Side-chain swaps in a minibinder against an Lrp/AsnC family regulator

The target is an Lrp/AsnC family transcriptional regulator from Rhodobacterales.

Target sequence: MLDDIDRRILRLLQADPATAMPELAEATGLTPARATRRVDRLRADRIIQGSHAIIHWPALGYAVSVSLRITLDKAVARAFDEFISAARAVPEVIEIQTFLGRVDVRLSLIARDLSDYQRIYREDVLTLPHIADIEALMTVASVKSDESLPL

Starting binder sequence: SNAELDRIPVNVGGKLLTKPEMQQWLRDLADENAEEWPLIKLEVEVKRDEDGEPVFEAVFRMRRRQ

Modelled complex:
Amino acid sequence: MLDDIDRRILRLLQADPATAMPELAEATGLTPARATRRVDRLRADRIIQGSHAIIHWPALGYAVSVSLRITLDKAVARAFDEFISAARAVPEVIEIQTFLGRVDVRLSLIARDLSDYQRIYREDVLTLPHIADIEALMTVASVKSDESLPL
Amino acid sequence: SNAELDRIPVNVGGKLLTKPEMQQWLRDLADENAEEWPLIKLEVEVKRDEDGEPVFEAVFRMRRRQ
Repeated sequence: MLDDIDRRILRLLQADPATAMPELAEATGLTPARATRRVDRLRADRIIQGSHAIIHWPALGYAVSVSLRITLDKAVARAFDEFISAARAVPEVIEIQTFLGRVDVRLSLIARDLSDYQRIYREDVLTLPHIADIEALMTVASVKSDESLPL
Repeated sequence: SNAELDRIPVNVGGKLLTKPEMQQWLRDLADENAEEWPLIKLEVEVKRDEDGEPVFEAVFRMRRRQ
């Protein structure tokens, strides 16, 4: 089972997943080798299942951010499975969340600009199977196009 | 104030848009799809982000016609 050192490792990695192993070892009172073995065990045991970056998409030239709340036609037996399978194929959909109740699925979607969003919405979103109701909560931000990316 | 924000244009990909222009853009998008997807709700507001830059926040809801 997890001990106090394991729990401290997990708190540190939750706060900053990029913590270097020497820093983690120092913060926990372990040698780097011992810290590495503990982290490896936590990964092997699926206690640590992964990490992901939180990205400021406007800095990469994506001015449009949309949360789509979708209610599916529940009279169709495989509506949920077919919708999810199709939604996973849309590159601009960066997150899919499922809920019980009135909101069946939430998609997070990014687009470079309004005309890009119009194309994606018409061609890739409204064509998803079994949508009964769709609500977009949009944020449209100021971005510099290519200047947001170069270094 | 929020009333003053409604007049401030937002820079969207190098193009300045006002709140009425953003509303019209969304209305045109809704009209494109209105035969199958009647529009239920359209709201647009101008707000400032954490850096003080004006942004649009919009709600845009459609329901499939049976």

All structures here are computed, and every effect on binding is a prediction drawn from the modelled interface rather than a measurement.

1. The predicted consequence of L29A+E32R+N33M+E57D is much weaker binding than the template, the best design so far and here the starting binder. No reliable complex emerges. In the template, the binder's second helix sets Leu29 against target Tyr121 and Asn33 against Leu126, while Glu32 hydrogen-bonds to Gln118 and forms a salt bridge with Arg122. Shrinking Leu29 and facing Arg122 with another positive charge are plausible faults, though the swaps cannot be separated.

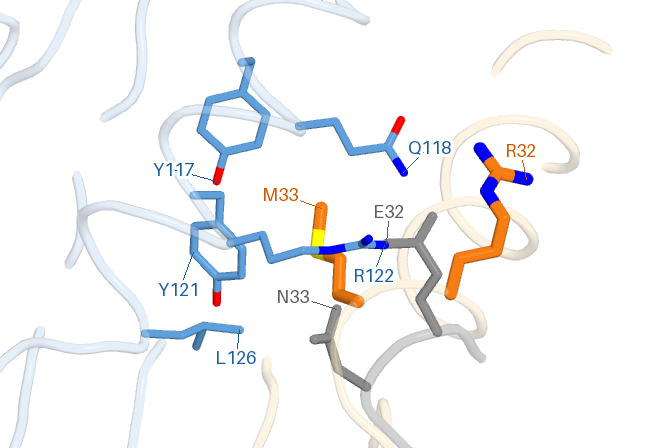
Binder swaps N33M and E32R near target Gln118, Tyr121, Arg122 and Leu126, with old side chains gray, new ones orange and target residues blue. Throughout, dashed lines are the polar contacts of just the one model drawn; only those that persist from model to model count as bonds in the text.

2. F60R pushes predicted binding sharply downward. Binder Phe60, on the fourth strand, packs against target Tyr121 and makes a backbone hydrogen bond with Ala136. Arginine keeps both contacts, but binder Trp25 loses target Tyr117. A charged group is probably costly in this largely nonpolar patch.

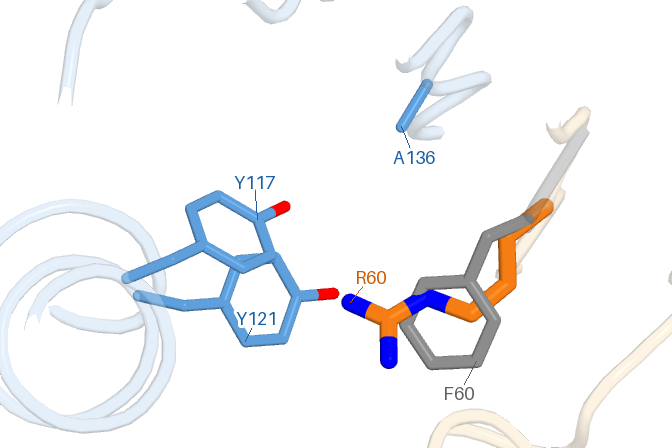
Binder swap F60R with target Tyr117, Tyr121 and Ala136.

3. Once W25R+W37M+R61W+M62Q is made, the binder is expected to grip the target far more loosely than the template does. Binder Trp25 covers target Leu114, Tyr117 and Gln118, whereas arginine retains only Leu114. In the binder's loop, Met37 keeps target Leu126 and Ile134 but drops Ile131. Binder Trp61 gives up the salt bridge to target Asp133 for a hydrogen bond and packing, and Gln62 adds a hydrogen bond to target Tyr121. Reduced nonpolar coverage and the missing charge pair may both contribute.

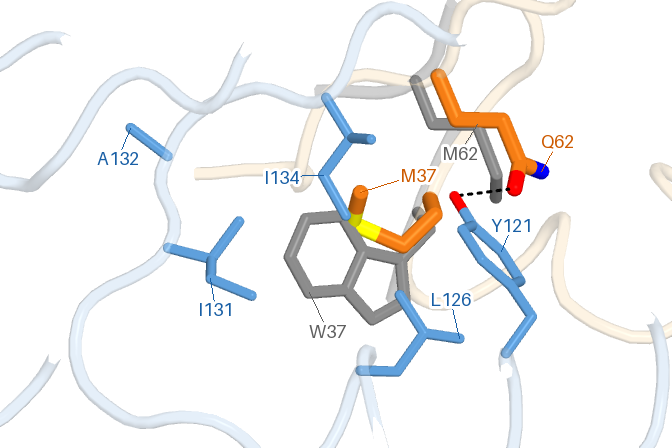
Binder swaps W37M and M62Q with target Tyr121, Leu126, Ile131 and Ile134.

4. Benchmarked against the template, the A58Q mutant ranks lower for predicted binding. Glutamine packs on target Met138 but loses the backbone hydrogen bond that binder Ala58 makes with it. Binder Met22, Leu26 and Val55 also lose their contacts with target Leu114, Met138 and Ala141, respectively. The longer side chain seems to pry this part of the interface open.

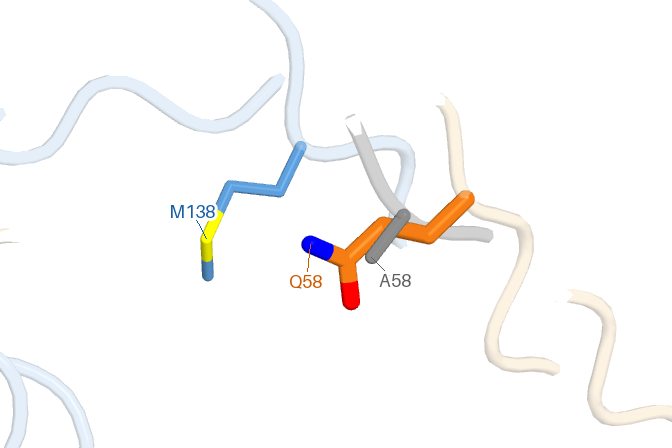
Binder swap A58Q with target Met138.

5. The computed outcome of G14M+W25R+E57K+A58M is a large loss of binding, with no dependable placement of the binder. In the template, binder Gly14 has no lasting target contact and Glu57 only grazes target Met138 and Thr139. The other swaps remove the Trp25 ring and again enlarge Ala58. Both changes recall earlier losses, but neither is isolated here.

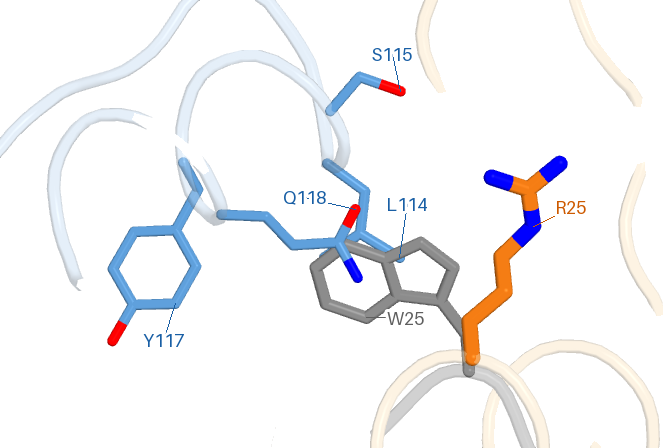
Binder swap W25R with target Leu114, Tyr117 and Gln118.

6. L29Y+E32N+N33Y+F56W is predicted to strongly disfavor complex formation, and the mutant has no well-defined bound structure. Larger rings replace binder Leu29, Asn33 and Phe56, which rest on target Tyr121, Leu126 and Val140, respectively. Binder Asn32 also lacks the charge to pair with target Arg122. Crowding is a possible cause.

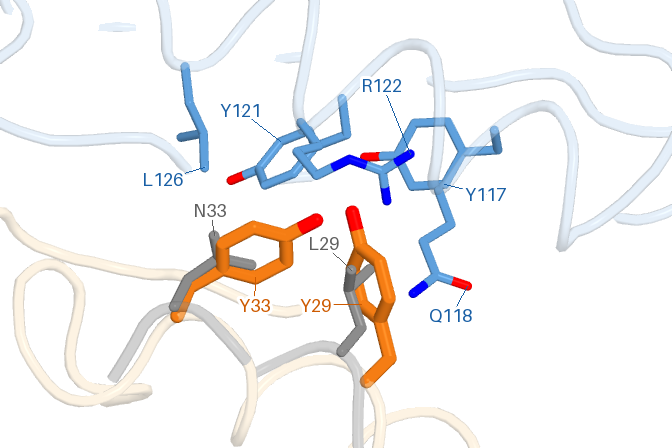
Binder swaps L29Y and N33Y with target Tyr121, Arg122 and Leu126.

7. The modelled consequence of N11D+L26S+L29V+F56E is greatly weakened binding, and the complex is too uncertain to assign contacts. Binder Asn11 only skims the target in the template, but Leu26, Leu29 and Phe56 cover target Met138, Tyr121 and Val140, respectively. Smaller or charged replacements probably leave these surfaces poorly packed.

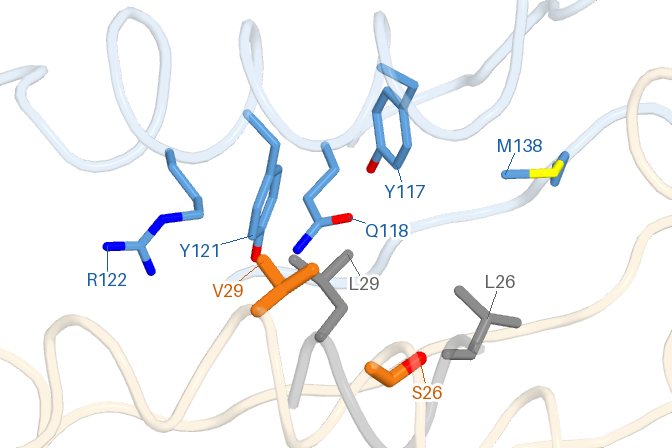
Binder swaps L29V and L26S with target Tyr121 and Met138.

8. R61F moves predicted binding downward. Binder Arg61 forms a salt bridge with target Asp133 and lies against Glu135. Phenylalanine packs on both and on Ile134, but cannot offset their charge. This acidic stretch of the target's strand appears to value a charge partner over extra packing.

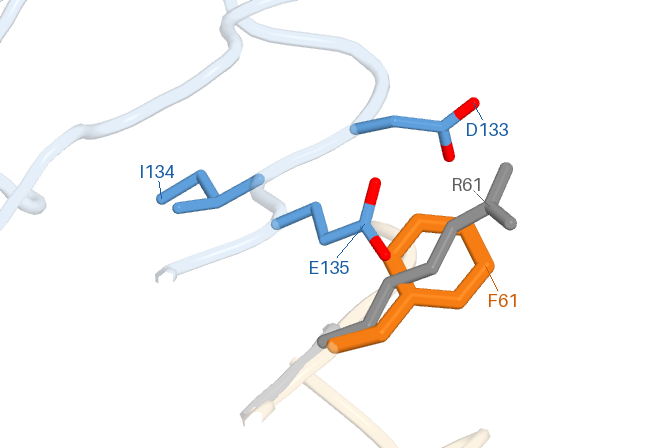
Binder swap R61F with target Asp133, Ile134 and Glu135.

9. With E32Q+F56H+R61K+M62L in place, the binder is expected to hold the target much more loosely than the template does. Binder Gln32 hydrogen-bonds to target Gln118 and Arg122 but forms no salt bridge, and Lys61, although positive, loses the one to Asp133. Binder His56 keeps the backbone bond to target Val140 without the packing. The added contact of binder Leu62 with target Ile134 apparently does not compensate.

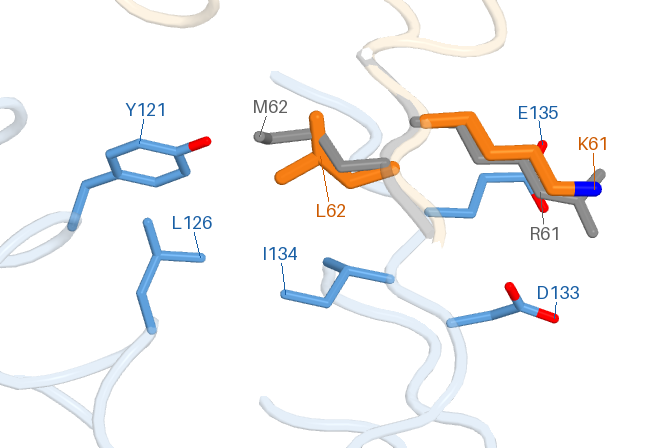
Binder swaps M62L and R61K with target Tyr121, Asp133, Ile134 and Glu135.

10. Compared with the template, the M62Q mutant ranks higher for predicted binding. Binder Met62 packs against target Tyr121, whereas glutamine hydrogen-bonds to it and keeps the backbone bond with Ile134. Binder Asn11 also gains a hydrogen bond to the backbone of target Val143. An amide of similar reach plausibly suits the tyrosine's polar tip. The same swap in mutant 3 was evidently outweighed by its companions. This mutant becomes the template.

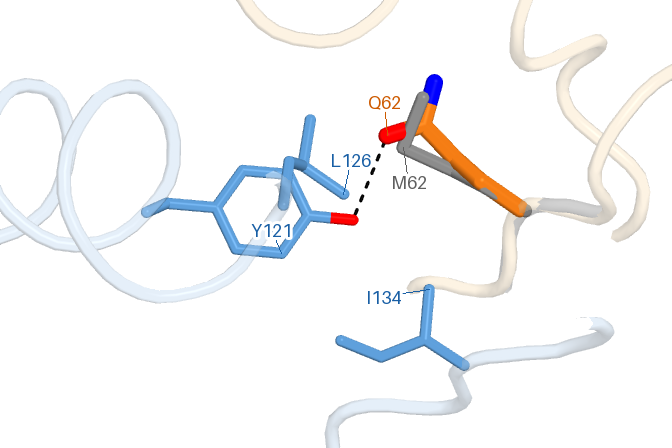
Binder swap M62Q with target Tyr121, Leu126 and Ile134.

11. The predicted outcome of G13R+L17Y+W25Y+R64K is a gain in binding. Binder Gly13 only brushes target Val143, whereas Arg13 pairs with its backbone, packs on it and on Arg112, and hydrogen-bonds to the backbone of target Gly61. Binder Tyr17 packs on target Leu114, which Leu17 hardly reaches. Binder Tyr25 gives up target Tyr117 but stays on Leu114 and Gln118 and hydrogen-bonds to their backbones. Binder Lys64 keeps target Ala132 while losing a hydrogen bond to the Ile131 backbone. The broader interface may explain the gain, though no single swap can be credited. All four are carried into the new template.

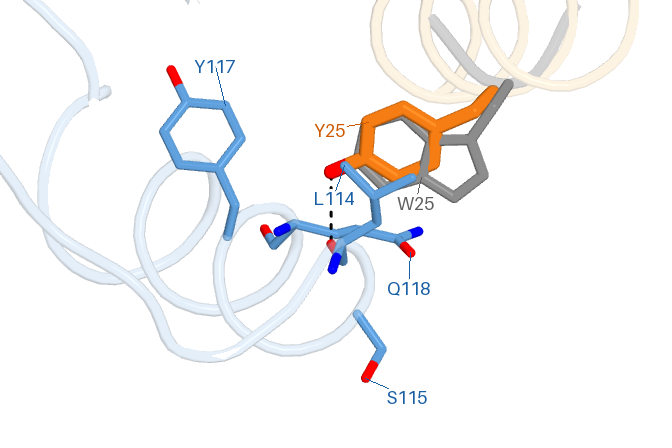
Binder swap W25Y with target Leu114, Tyr117 and Gln118.

12. Y25F likely leaves complex formation about unchanged in the model, and the template keeps Tyr25. Binder Phe25 still packs on target Leu114 and Gln118 but cannot hydrogen-bond to their backbones. The ring therefore seems to matter more than its hydroxyl.

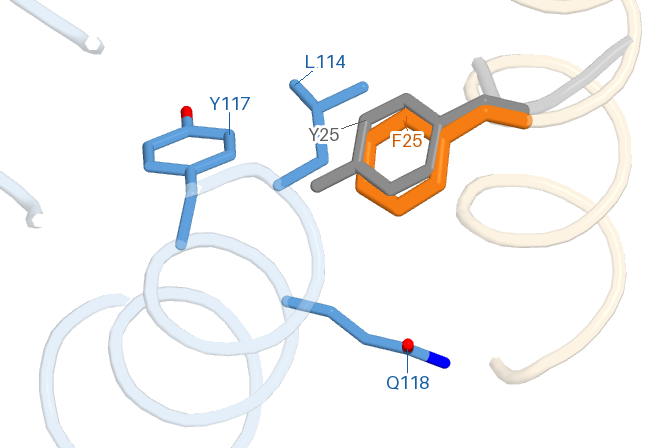
Binder swap Y25F with target Leu114, Tyr117 and Gln118.

13. The computed consequence of Y17F is much weaker binding. Either ring, on the binder's second strand, packs against target Leu114, and the hydroxyl has no target partner, so the direct contacts do not explain the drop. Nearby, binder Tyr25 loses target Gln118, and binder Val12 moves from target Asp113 to Val140. The hydroxyl may help position this region indirectly.

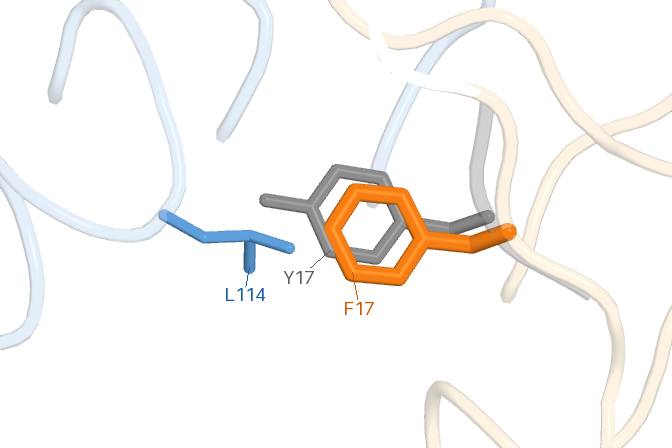
Binder swap Y17F with target Leu114.

14. L29K+A58E+F60K+R61K drives predicted binding steeply downward, and no credible complex forms. In the template, binder Leu29 lies against target Tyr117, Gln118 and Tyr121, Phe60 shares Tyr121, and Ala58 pairs with the Met138 backbone. Charges at all three sites would probably be hard to bury, and the Lys61 of mutant 9 made no salt bridge to target Asp133.

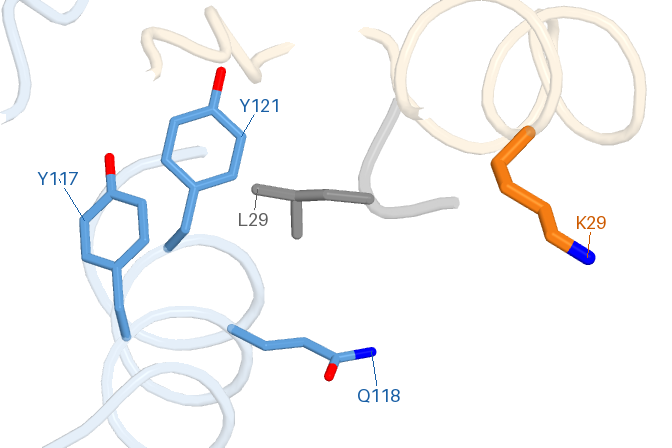
Binder swap L29K, overlaid on the template's pose, with target Tyr117, Gln118 and Tyr121.

15. Once R13Q+L29V+W37Y+R61V is introduced, the expected grip is far looser than the template's, and the binder's position is unresolved. The swaps remove the binder arginines that reach target Gly61 and Asp133. They also shrink binder Leu29 beside target Tyr121, and Trp37 over target Leu126 and Ile131. Any of these changes could contribute.

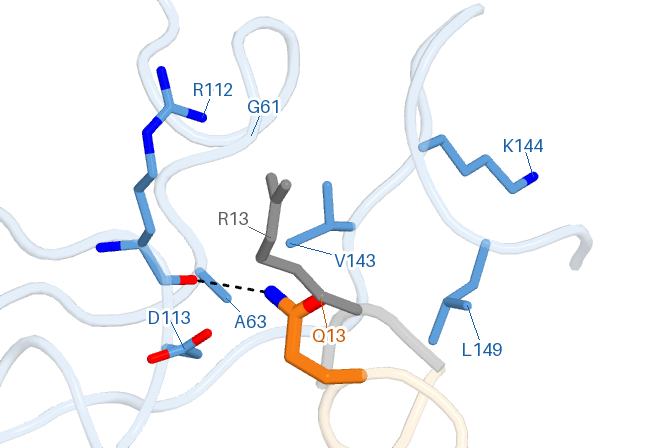
Binder swap R13Q with target Gly61, Arg112, Asp113 and Val143.

16. Against the template, the R13G+Y25F+N33V+F60L mutant ranks far lower for predicted binding. Binder Gly13 loses all of the arginine's contacts and merely grazes target Ala63, while neighboring Asn11 loses its backbone bond with target Val143. Binder Phe25 retains only target Leu114, and Val33 leaves Leu126. Binder Leu60 keeps its contacts and adds target Tyr117. Since Y25F alone is neutral, the cost probably lies in the other swaps or their combination.

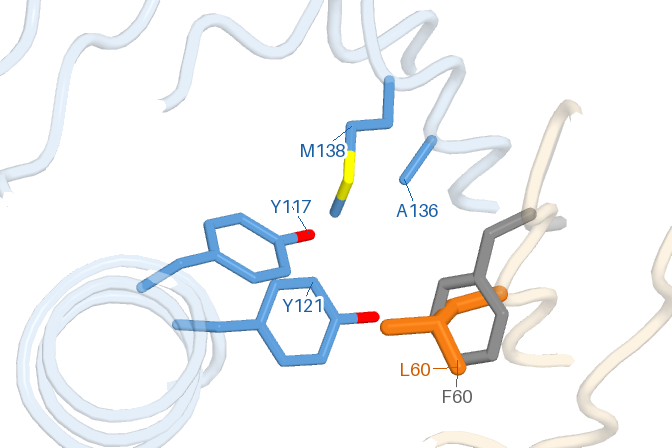
Binder swap F60L with target Tyr117, Tyr121, Ala136 and Met138.

17. The modelled outcome of E57V is a large loss of binding. Both side chains only skirt the target around Met138 and Thr139, so local contacts offer no clear reason. Elsewhere, binder Met22 leaves target Val140 and Tyr25 loses its bond to the Gln118 backbone, while binder Asn11, Val12 and Arg13 gain or exchange partners. The effect may be indirect.

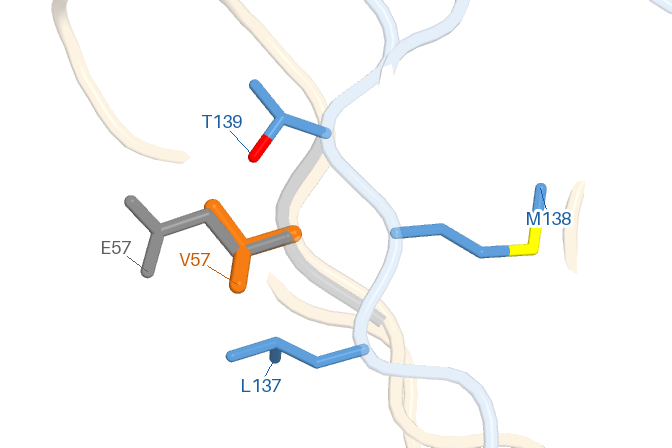
Binder swap E57V with target Leu137, Met138 and Thr139.

18. N33E is predicted to disfavor complex formation strongly. Binder Glu33 keeps the packing on target Leu126 and even adds a salt bridge with Arg122, but binder Tyr25 and Glu32 both stop packing on target Gln118. Because Glu32 already pairs with Arg122, a second acid may compete with it and unsettle the helix.

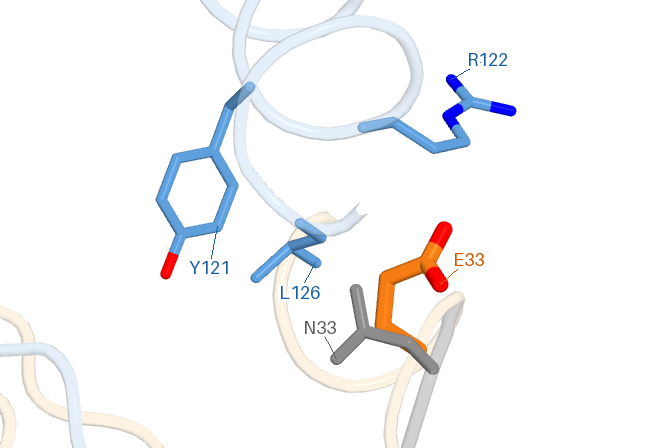
Binder swap N33E with target Tyr121, Arg122 and Leu126.

The best design overall is mutant 11, which carries G13R+L17Y+W25Y+M62Q+R64K relative to the start. It is predicted to bind far better than the starting binder, and its interface is modelled with confidence.

Final binder sequence: SNAELDRIPVNVRGKLYTKPEMQQYLRDLADENAEEWPLIKLEVEVKRDEDGEPVFEAVFRQRKRQ

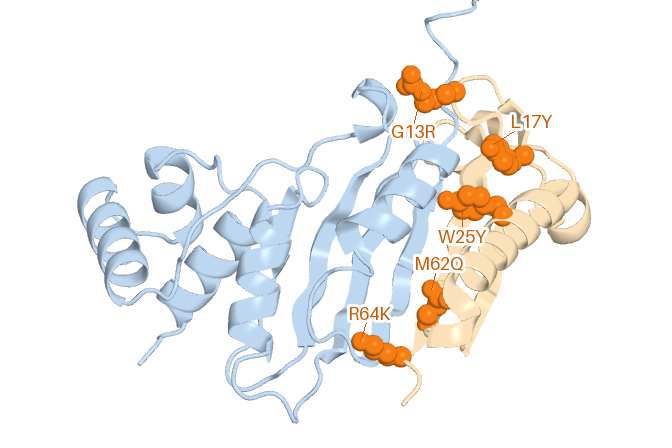
The whole final complex, with the target pale blue, the binder pale orange and the side chains that differ from the start as orange spheres.

The predictions favor a binder that pairs one strand with the target's strand while laying a helix against target Leu114 to Leu126. Binder positions 56, 58, 60, 62 and 64 make backbone bonds to target Val140, Met138, Ala136, Ile134 and Ala132, in that order. Along this strand, the favored side chains are a small one at 58, phenylalanine at 60, glutamine at 62 to hydrogen-bond with target Tyr121, and arginine at 61, which joins Arg63 in pairing with target Asp133.

On the binder's helix, the models favor an aromatic ring at 25 over target Leu114 and Gln118, with Glu32 facing target Arg122 and neutral Asn33 beside it. Binder Tyr17 needs its hydroxyl and Glu57 tolerates valine poorly, although direct contacts explain neither preference. The case for the nonpolar packing of binder Leu26, Leu29, Trp37 and Phe56, and for Arg13 at the target's loops, rests on contacts and combined swaps, so it is less certain.

The predictions argue against charge in the nonpolar patch around binder position 60, bulk at 58, loss of the charge at 61 and a second acid at 33. An added contact or salt bridge does not by itself improve predicted binding.